Mutating a nanobody against a tail assembly chaperone

The starting design was a 125-residue nanobody that lay against the helices and an adjoining loop of a tail assembly chaperone from Alphaproteobacteria. All structures and effects on binding described here were computed, and none has been tested by experiment.

Target sequence: MTKEQVTQVATDEFDLTELDAADEDVMVVKRNDGTETGWKWTFAGPGHPKTIEQSNRLARERLRREKEQEQAQVNGKKWKAPDETPNEVLERNVRLVVERLLGWSPIKMNGQDHPFSPENAKALLTDRRKGTLLIQSLEFLGDDAAFTQRSENS

Starting nanobody: QVQLVESGGGSVQAGGSLRLSCAASGRTYILDYMAWFRQAPGKERENVAVIEWSGGSTYYAESVKGRFTISRDNAKNTVYLQMNSLKPEDTAVYYCAATLGLVPPGPGEYYYFYWGQGTQVTVSS

Backbone model:
């Protein structure tokens, strides 16, 4: 091996795209006892357009809430959130998950293949018999955002 | 993956005080709002107080305003409920709860994803 080949190999081992944020994140679905299944859900990662769009929408909502809180404080009124039905809250949380959900690995339900679709995902995430699916999905997605924002500041 | 454990419950005479604690463990950095709920025998579980985990904004039910104070110690991952001027109608099991919230919760319990096991508060006349 010549000196030029070694130098070229060392230079070629670094590719600028290694700095890119992940486009996709994979969650391994867990049972109620915390043990892993073999089922995998693929989510839009931090750099994905779907994640950026969701983040922008949520940031606008948070800014609006902060302005409403400041106005209530000035007027001597206690803070209040919008009154929502249980189903409206569920639908909003399911939307957070489905917006970033790109697909899942092969799985069966009642012995039949259950392919990924947004409609099938929404149905599973709203099924209270499978309540752990929504919770662990929200935890997974929240961990992504919190890691980027909070752990780097400490 | 967040666990909530309440403590500090007990029996006290009317007019007395108690301080409840709710220790959070696990991935607590994903929490936005913490709350106290209570359930008296034969009644629906009701929201008592809410605190924003990072910002400290608070909300109180009218029945406890001026008597109860919710507070937090983020270094200990603990939320407190200081209960003063206790009345027999405050007798209940008190629950700590937390959101994964991206939006401020309302008074309904269905906003909250994590719940403690509860601690009994009994106020005798």

Residues are numbered sequentially along each chain, without an antibody numbering scheme. CDR3 supplied most of the interface. Its Leu100, Leu102 and Phe113 covered a hydrophobic surface formed by the target's Leu58, Leu96, Ile135 and Leu138, while its Tyr110, Tyr111 and Tyr114 hydrogen-bonded to the target's loop and Glu139. From CDR1, Arg27 and Asp32 made salt bridges to the target's Asp143 and Arg62, respectively.

The first trial put glycine in place of Leu102 and aspartate in place of Tyr111, and computed binding went down sharply. Leu102 had rested on the target's Leu58 and Leu96, and Tyr111 had hydrogen-bonded to its Glu84 and Pro82 backbone. No reliable pose emerged, perhaps because glycine removed hydrophobic contact and aspartate brought negative charge toward Glu84.

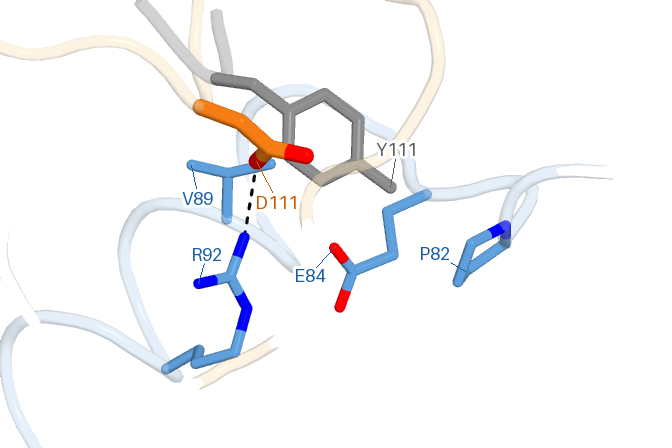
Aspartate in place of Tyr111 near the target's Pro82, Glu84 and Val89, with the old side chain gray, the new one orange and target residues blue. Here and below, any dashes link polar atoms that lie close in one sampled model; the discussion ignores those that don't recur across predictions.

Glutamate in place of Asp32, with serine in place of Gly101, came out ahead in the prediction, and both were carried forward. The salt bridge from position 32 to the target's Arg62 faded to a glancing contact, and neither glycine nor serine at 101 touched the target steadily. The pose shifted, bringing the binder's Ile30 onto Asp143 and its Leu102 onto Leu141. The mutated residues' own contacts do not explain the gain.

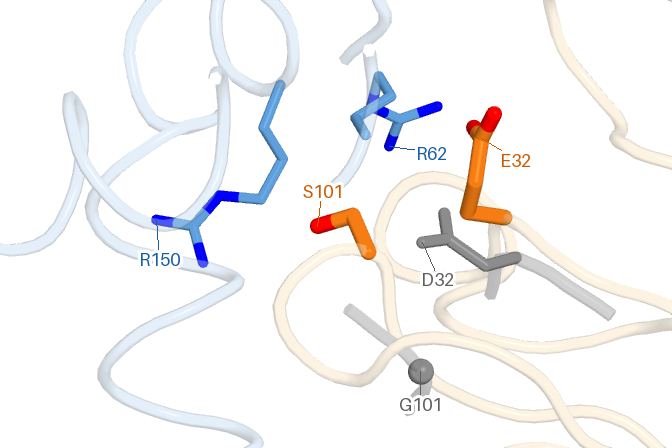
Glutamate in place of Asp32 and serine in place of Gly101, with the target's Arg62 and Arg150.

Arginine in place of Tyr111 and glycine in place of Tyr114 fell far behind the best design so far in the prediction. The tyrosines had hydrogen-bonded to the target's Glu84 and Glu139, respectively. Arginine can pair with glutamate in principle, but this variant had no dependable pose.

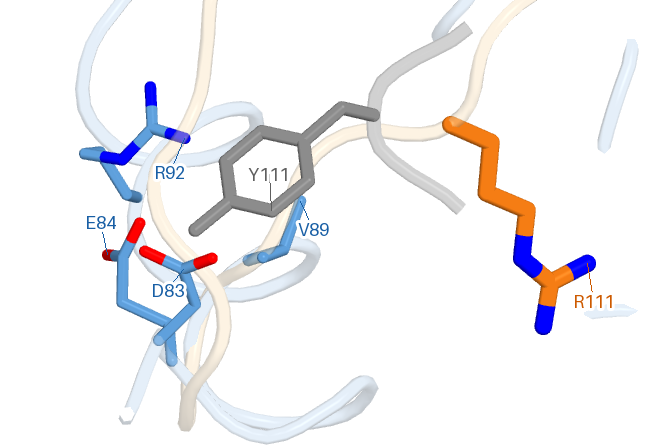
Arginine in place of Tyr111, overlaid on the earlier pose near the target's Asp83, Glu84 and Val89.

Valine in place of Tyr110 and lysine in place of Tyr114 were predicted to be very harmful together. Tyr110 had lain across the target's Thr85, Pro86 and Val89 while hydrogen-bonding to the Glu84 backbone. Valine is shorter and has no hydroxyl, so it probably could not do both jobs, although the uncertain pose left this unconfirmed.

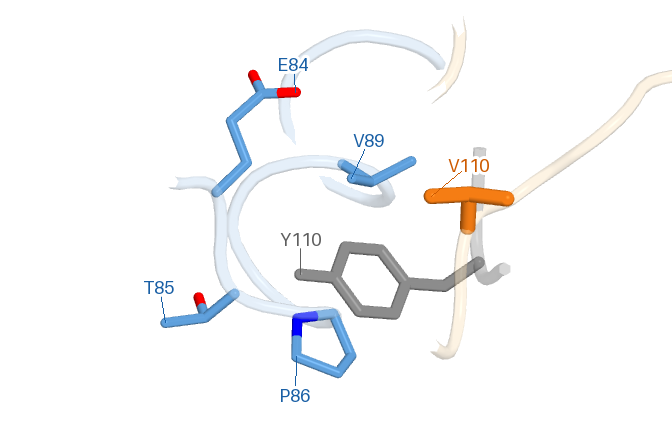
Valine in place of Tyr110 beside the target's Glu84, Thr85, Pro86 and Val89.

The next trial combined alanine in place of Gly106, tryptophan in place of Tyr110 and glycine in place of Phe113; computed binding dropped steeply. Gly106 had only brushed the target's Trp79, whereas Phe113 had covered its Leu138. With no convincing pose, either the bulkier ring at 110 or the lost ring at 113 is a plausible cause.

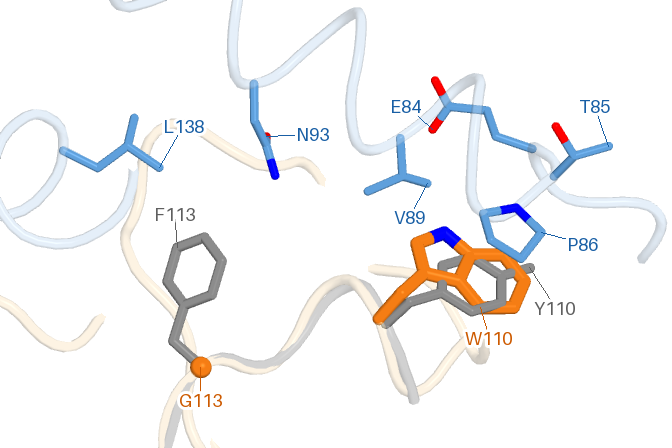
Tryptophan in place of Tyr110 and glycine in place of Phe113, overlaid on the earlier pose near the target's Pro86, Val89 and Leu138.

Phenylalanine in place of Ile30, tyrosine in place of Leu102 and lysine in place of Tyr111 came out far behind in the prediction. Ile30 had leaned on the target's Glu139 and Asp143, and Leu102 had nestled among its leucines. Larger rings may have crowded these sites while lysine gave up the tyrosine's fit against Val89, but the placement was too uncertain to tell.

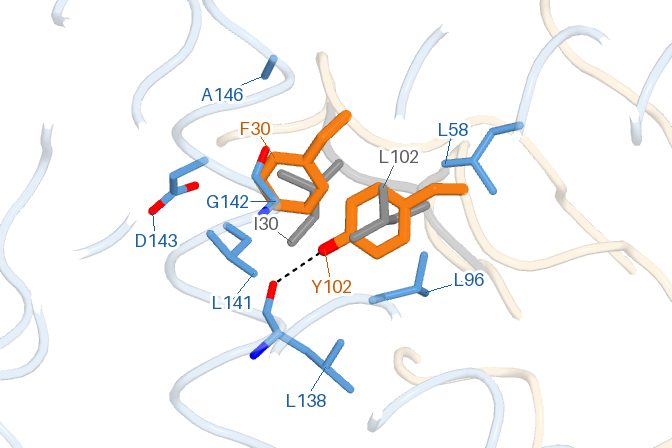
Tyrosine in place of Leu102 and phenylalanine in place of Ile30, near the target's Leu58, Leu96, Leu141 and Asp143.

With isoleucine in place of Glu32 and arginine in place of Tyr114, computed binding went far down. Glu32 had hardly reached the target's Arg62, so losing the tyrosine's hydrogen bond to Glu139 seems the likelier cause. As with lysine earlier, offering that glutamate a positive charge produced no trustworthy pose.

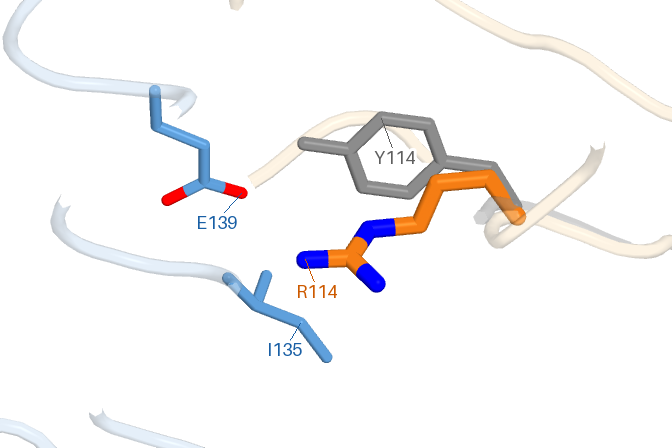
Arginine in place of Tyr114, overlaid on the earlier pose beside the target's Ile135 and Glu139.

Valine in place of Tyr59 and asparagine in place of Tyr110 were predicted to do considerable harm. Valine kept contact with the target's Trp79 but lost Gln69. Asparagine still touched Pro86 and Val89, but lost Thr85 and the hydrogen bond to the Glu84 backbone. Both smaller side chains seem to have lacked the tyrosines' reach.

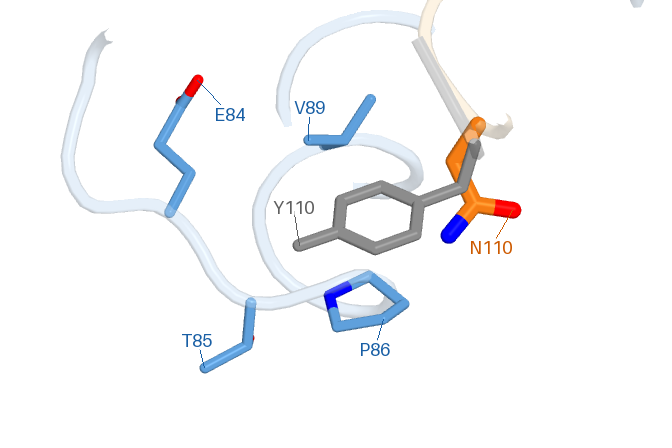
Asparagine in place of Tyr110 beside the target's Glu84, Thr85, Pro86 and Val89.

Arginine in place of Ile30, isoleucine in place of Leu100 and lysine in place of Pro107 raised computed binding, and all three joined the best design so far. Arg30 left the target's Glu139 and Asp143 to lie against Phe147, an aromatic surface that can suit arginine. Ile100 kept the contacts with Leu138 and Glu139, while Lys107 gave up proline's contact with Trp79. As the pose shifted, the binder's Arg27 lost its salt bridge, but its Thr28 and Tyr29 gained hydrogen bonds to Asp143 and Glu139, respectively. This reseating of CDR1 may explain the gain, which cannot be assigned to one mutation.

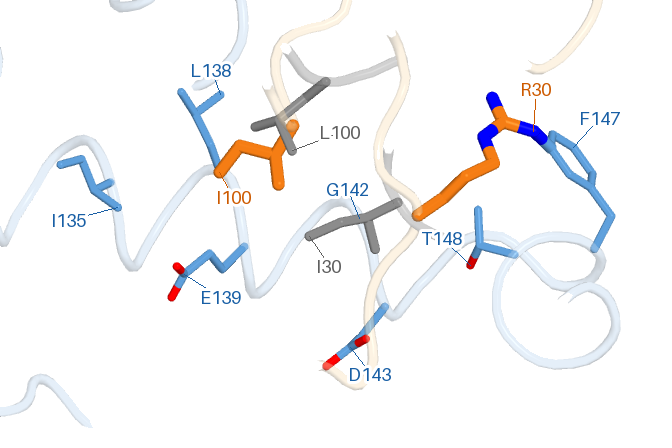
Isoleucine in place of Leu100 and arginine in place of Ile30, near the target's Leu138, Glu139, Asp143 and Phe147.

Lysine in place of Thr28, lysine in place of Arg30 and threonine in place of Tyr111 sent computed binding sharply down. Lys28 only grazed the target's Asp143, Lys30 left Phe147, and Thr111 lost the hydrogen bond to Glu84 and scarcely met Val89. The shifted pose gave the binder's Glu32 a salt bridge to Arg62, apparently too little to offset weaker contacts in both CDRs.

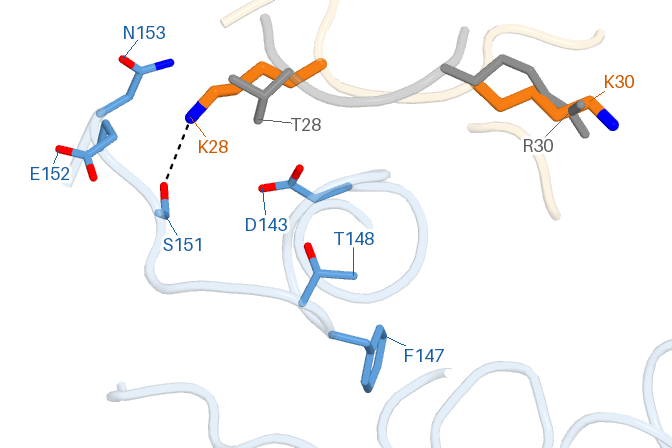
Lysine in place of Thr28 and of Arg30, near the target's Asp143 and Phe147.

Aspartate in place of Tyr111, now with asparagine in place of Tyr114, trailed by a wide margin in the prediction and gave no reliable pose. Both replacements are polar, but probably too short to reproduce the tyrosines' hydrogen bonds to the target's Glu84 and Glu139.

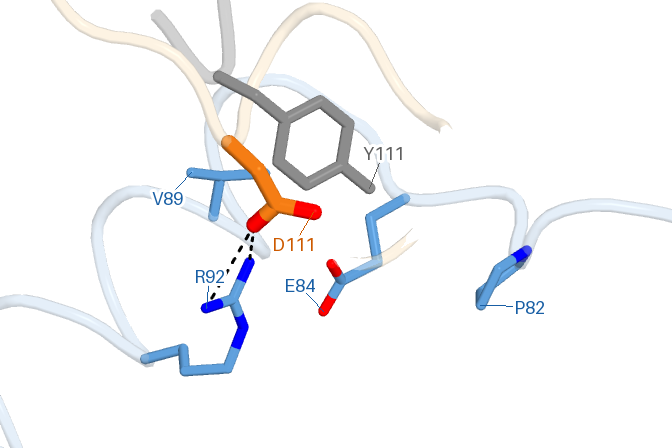
Aspartate in place of Tyr111 near the target's Pro82, Glu84, Val89 and Arg92.

Histidine in place of Arg27, glutamine in place of Val103 and isoleucine in place of Tyr110 were predicted to be very harmful. Arg27 no longer had a steady partner, but Val103 had fitted against the target's Arg92, Asn93 and Leu96. A longer, polar residue there, or the missing ring and hydroxyl at 110, could account for the unsettled pose.

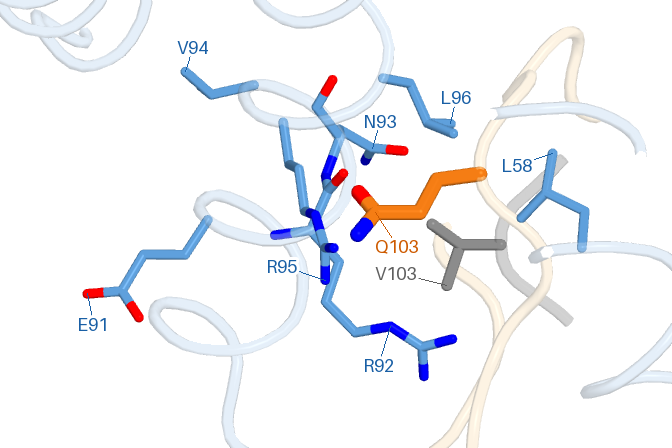
Glutamine in place of Val103, overlaid on the earlier pose near the target's Arg92, Asn93 and Leu96.

Serine in place of Tyr29, glycine in place of Leu102 and asparagine in place of Tyr111 lowered computed binding greatly. Tyr29 had hydrogen-bonded to the target's Glu139 and covered Gly142 and Asp143. Each mutation shrank a contacting side chain, presumably leaving too little surface to define a pose.

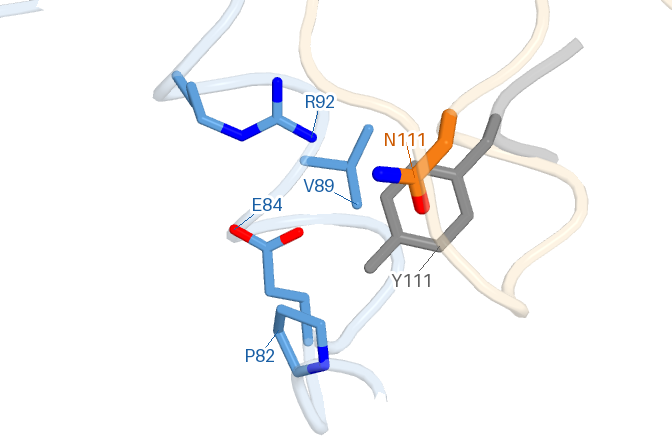
Asparagine in place of Tyr111 near the target's Pro82, Glu84 and Val89.

Glutamate in place of Thr58, phenylalanine in place of Leu102 and leucine in place of Tyr111 came out far behind in the prediction, with no credible pose. The binder's Thr58 had made no lasting contact. The other replacements were hydrophobic, but phenylalanine may have fitted poorly against the target's Leu58 and Leu96, and leucine's side chain cannot hydrogen-bond to Glu84.

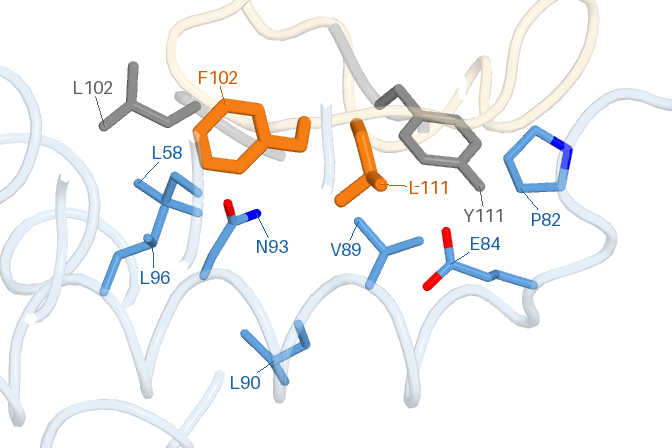
Phenylalanine in place of Leu102 and leucine in place of Tyr111, overlaid on the earlier pose near the target's Leu58, Leu96, Glu84 and Val89.

With methionine in place of Glu52 and histidine in place of Tyr111, computed binding fell heavily. Methionine gave up Glu52's salt bridge to the target's Arg62, and histidine kept contact with Val89 but lost Glu84. The pose moved, and the binder's Thr28 and Tyr29 lost their hydrogen bonds too, suggesting that these scattered polar contacts support one another.

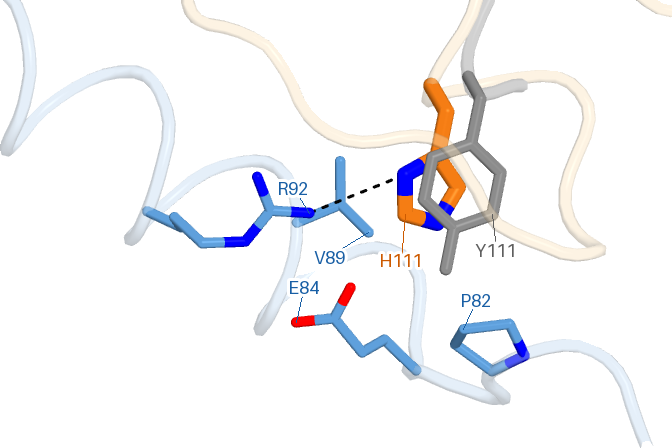
Histidine in place of Tyr111 near the target's Glu84 and Val89.

Serine in place of Gly106 and leucine in place of Tyr110 were predicted to be strongly harmful, leaving the pose unresolved. Gly106 had no steady target contact, so the likelier cause is the loss of Tyr110's packing and its hydrogen bond to the target's Glu84 backbone, though glycine may also help shape CDR3.

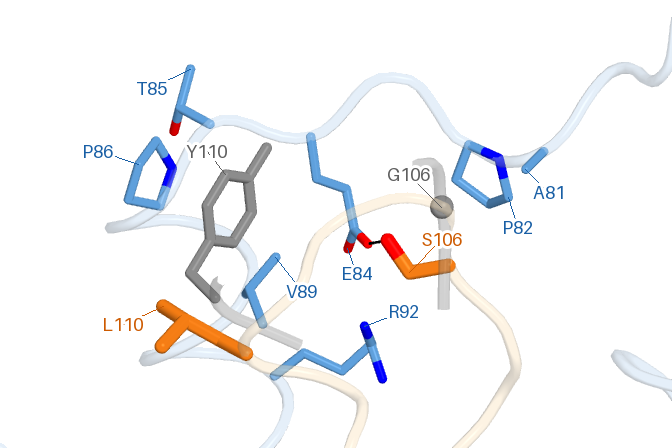
Leucine in place of Tyr110 and serine in place of Gly106, near the target's Glu84, Thr85, Pro86 and Val89.

The best design overall came from the ninth trial and carried Arg30, Glu32, Ile100, Ser101 and Lys107. It was far ahead of the start in predicted binding, with a confidently modeled interface.

Final nanobody: QVQLVESGGGSVQAGGSLRLSCAASGRTYRLEYMAWFRQAPGKERENVAVIEWSGGSTYYAESVKGRFTISRDNAKNTVYLQMNSLKPEDTAVYYCAATISLVPPGKGEYYYFYWGQGTQVTVSS

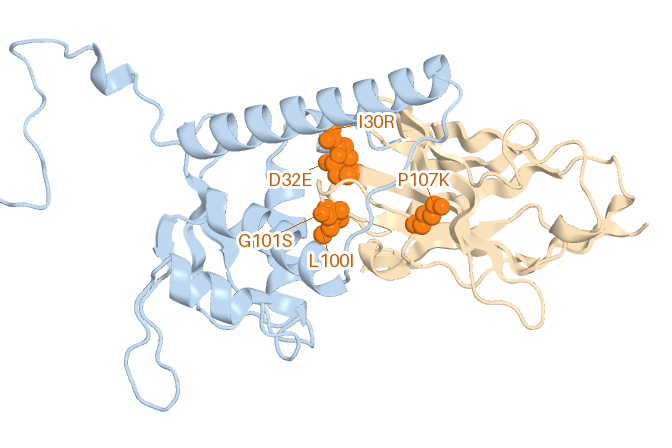
The final complex, with the target pale blue, the binder pale orange and side chains that differ from the start as orange spheres.

Against this target, the predictions favor tyrosines at binder positions 110, 111 and 114, apparently because they combine a ring with a far-reaching hydroxyl. Tyr110 and Tyr111 engage the target from Glu84 to Val89, and Tyr114 meets its Glu139. Every large loss replaced at least one of them, although always alongside another mutation.

The favored design also covers the target's Leu58, Leu96 and Leu138 with hydrophobic side chains: Ile100, Leu102, Val103 and Phe113. Around these, its Thr28, Tyr29 and Ser101 hydrogen-bond to the target's Asp143, Glu139 and Asn93, respectively, its Glu52 pairs with Arg62, and its Arg30 rests on Phe147. The predictions argue against trading the CDR3 tyrosines for small, aliphatic or charged residues, even where the charge looks complementary, and more tentatively against shrinking or enlarging Leu102.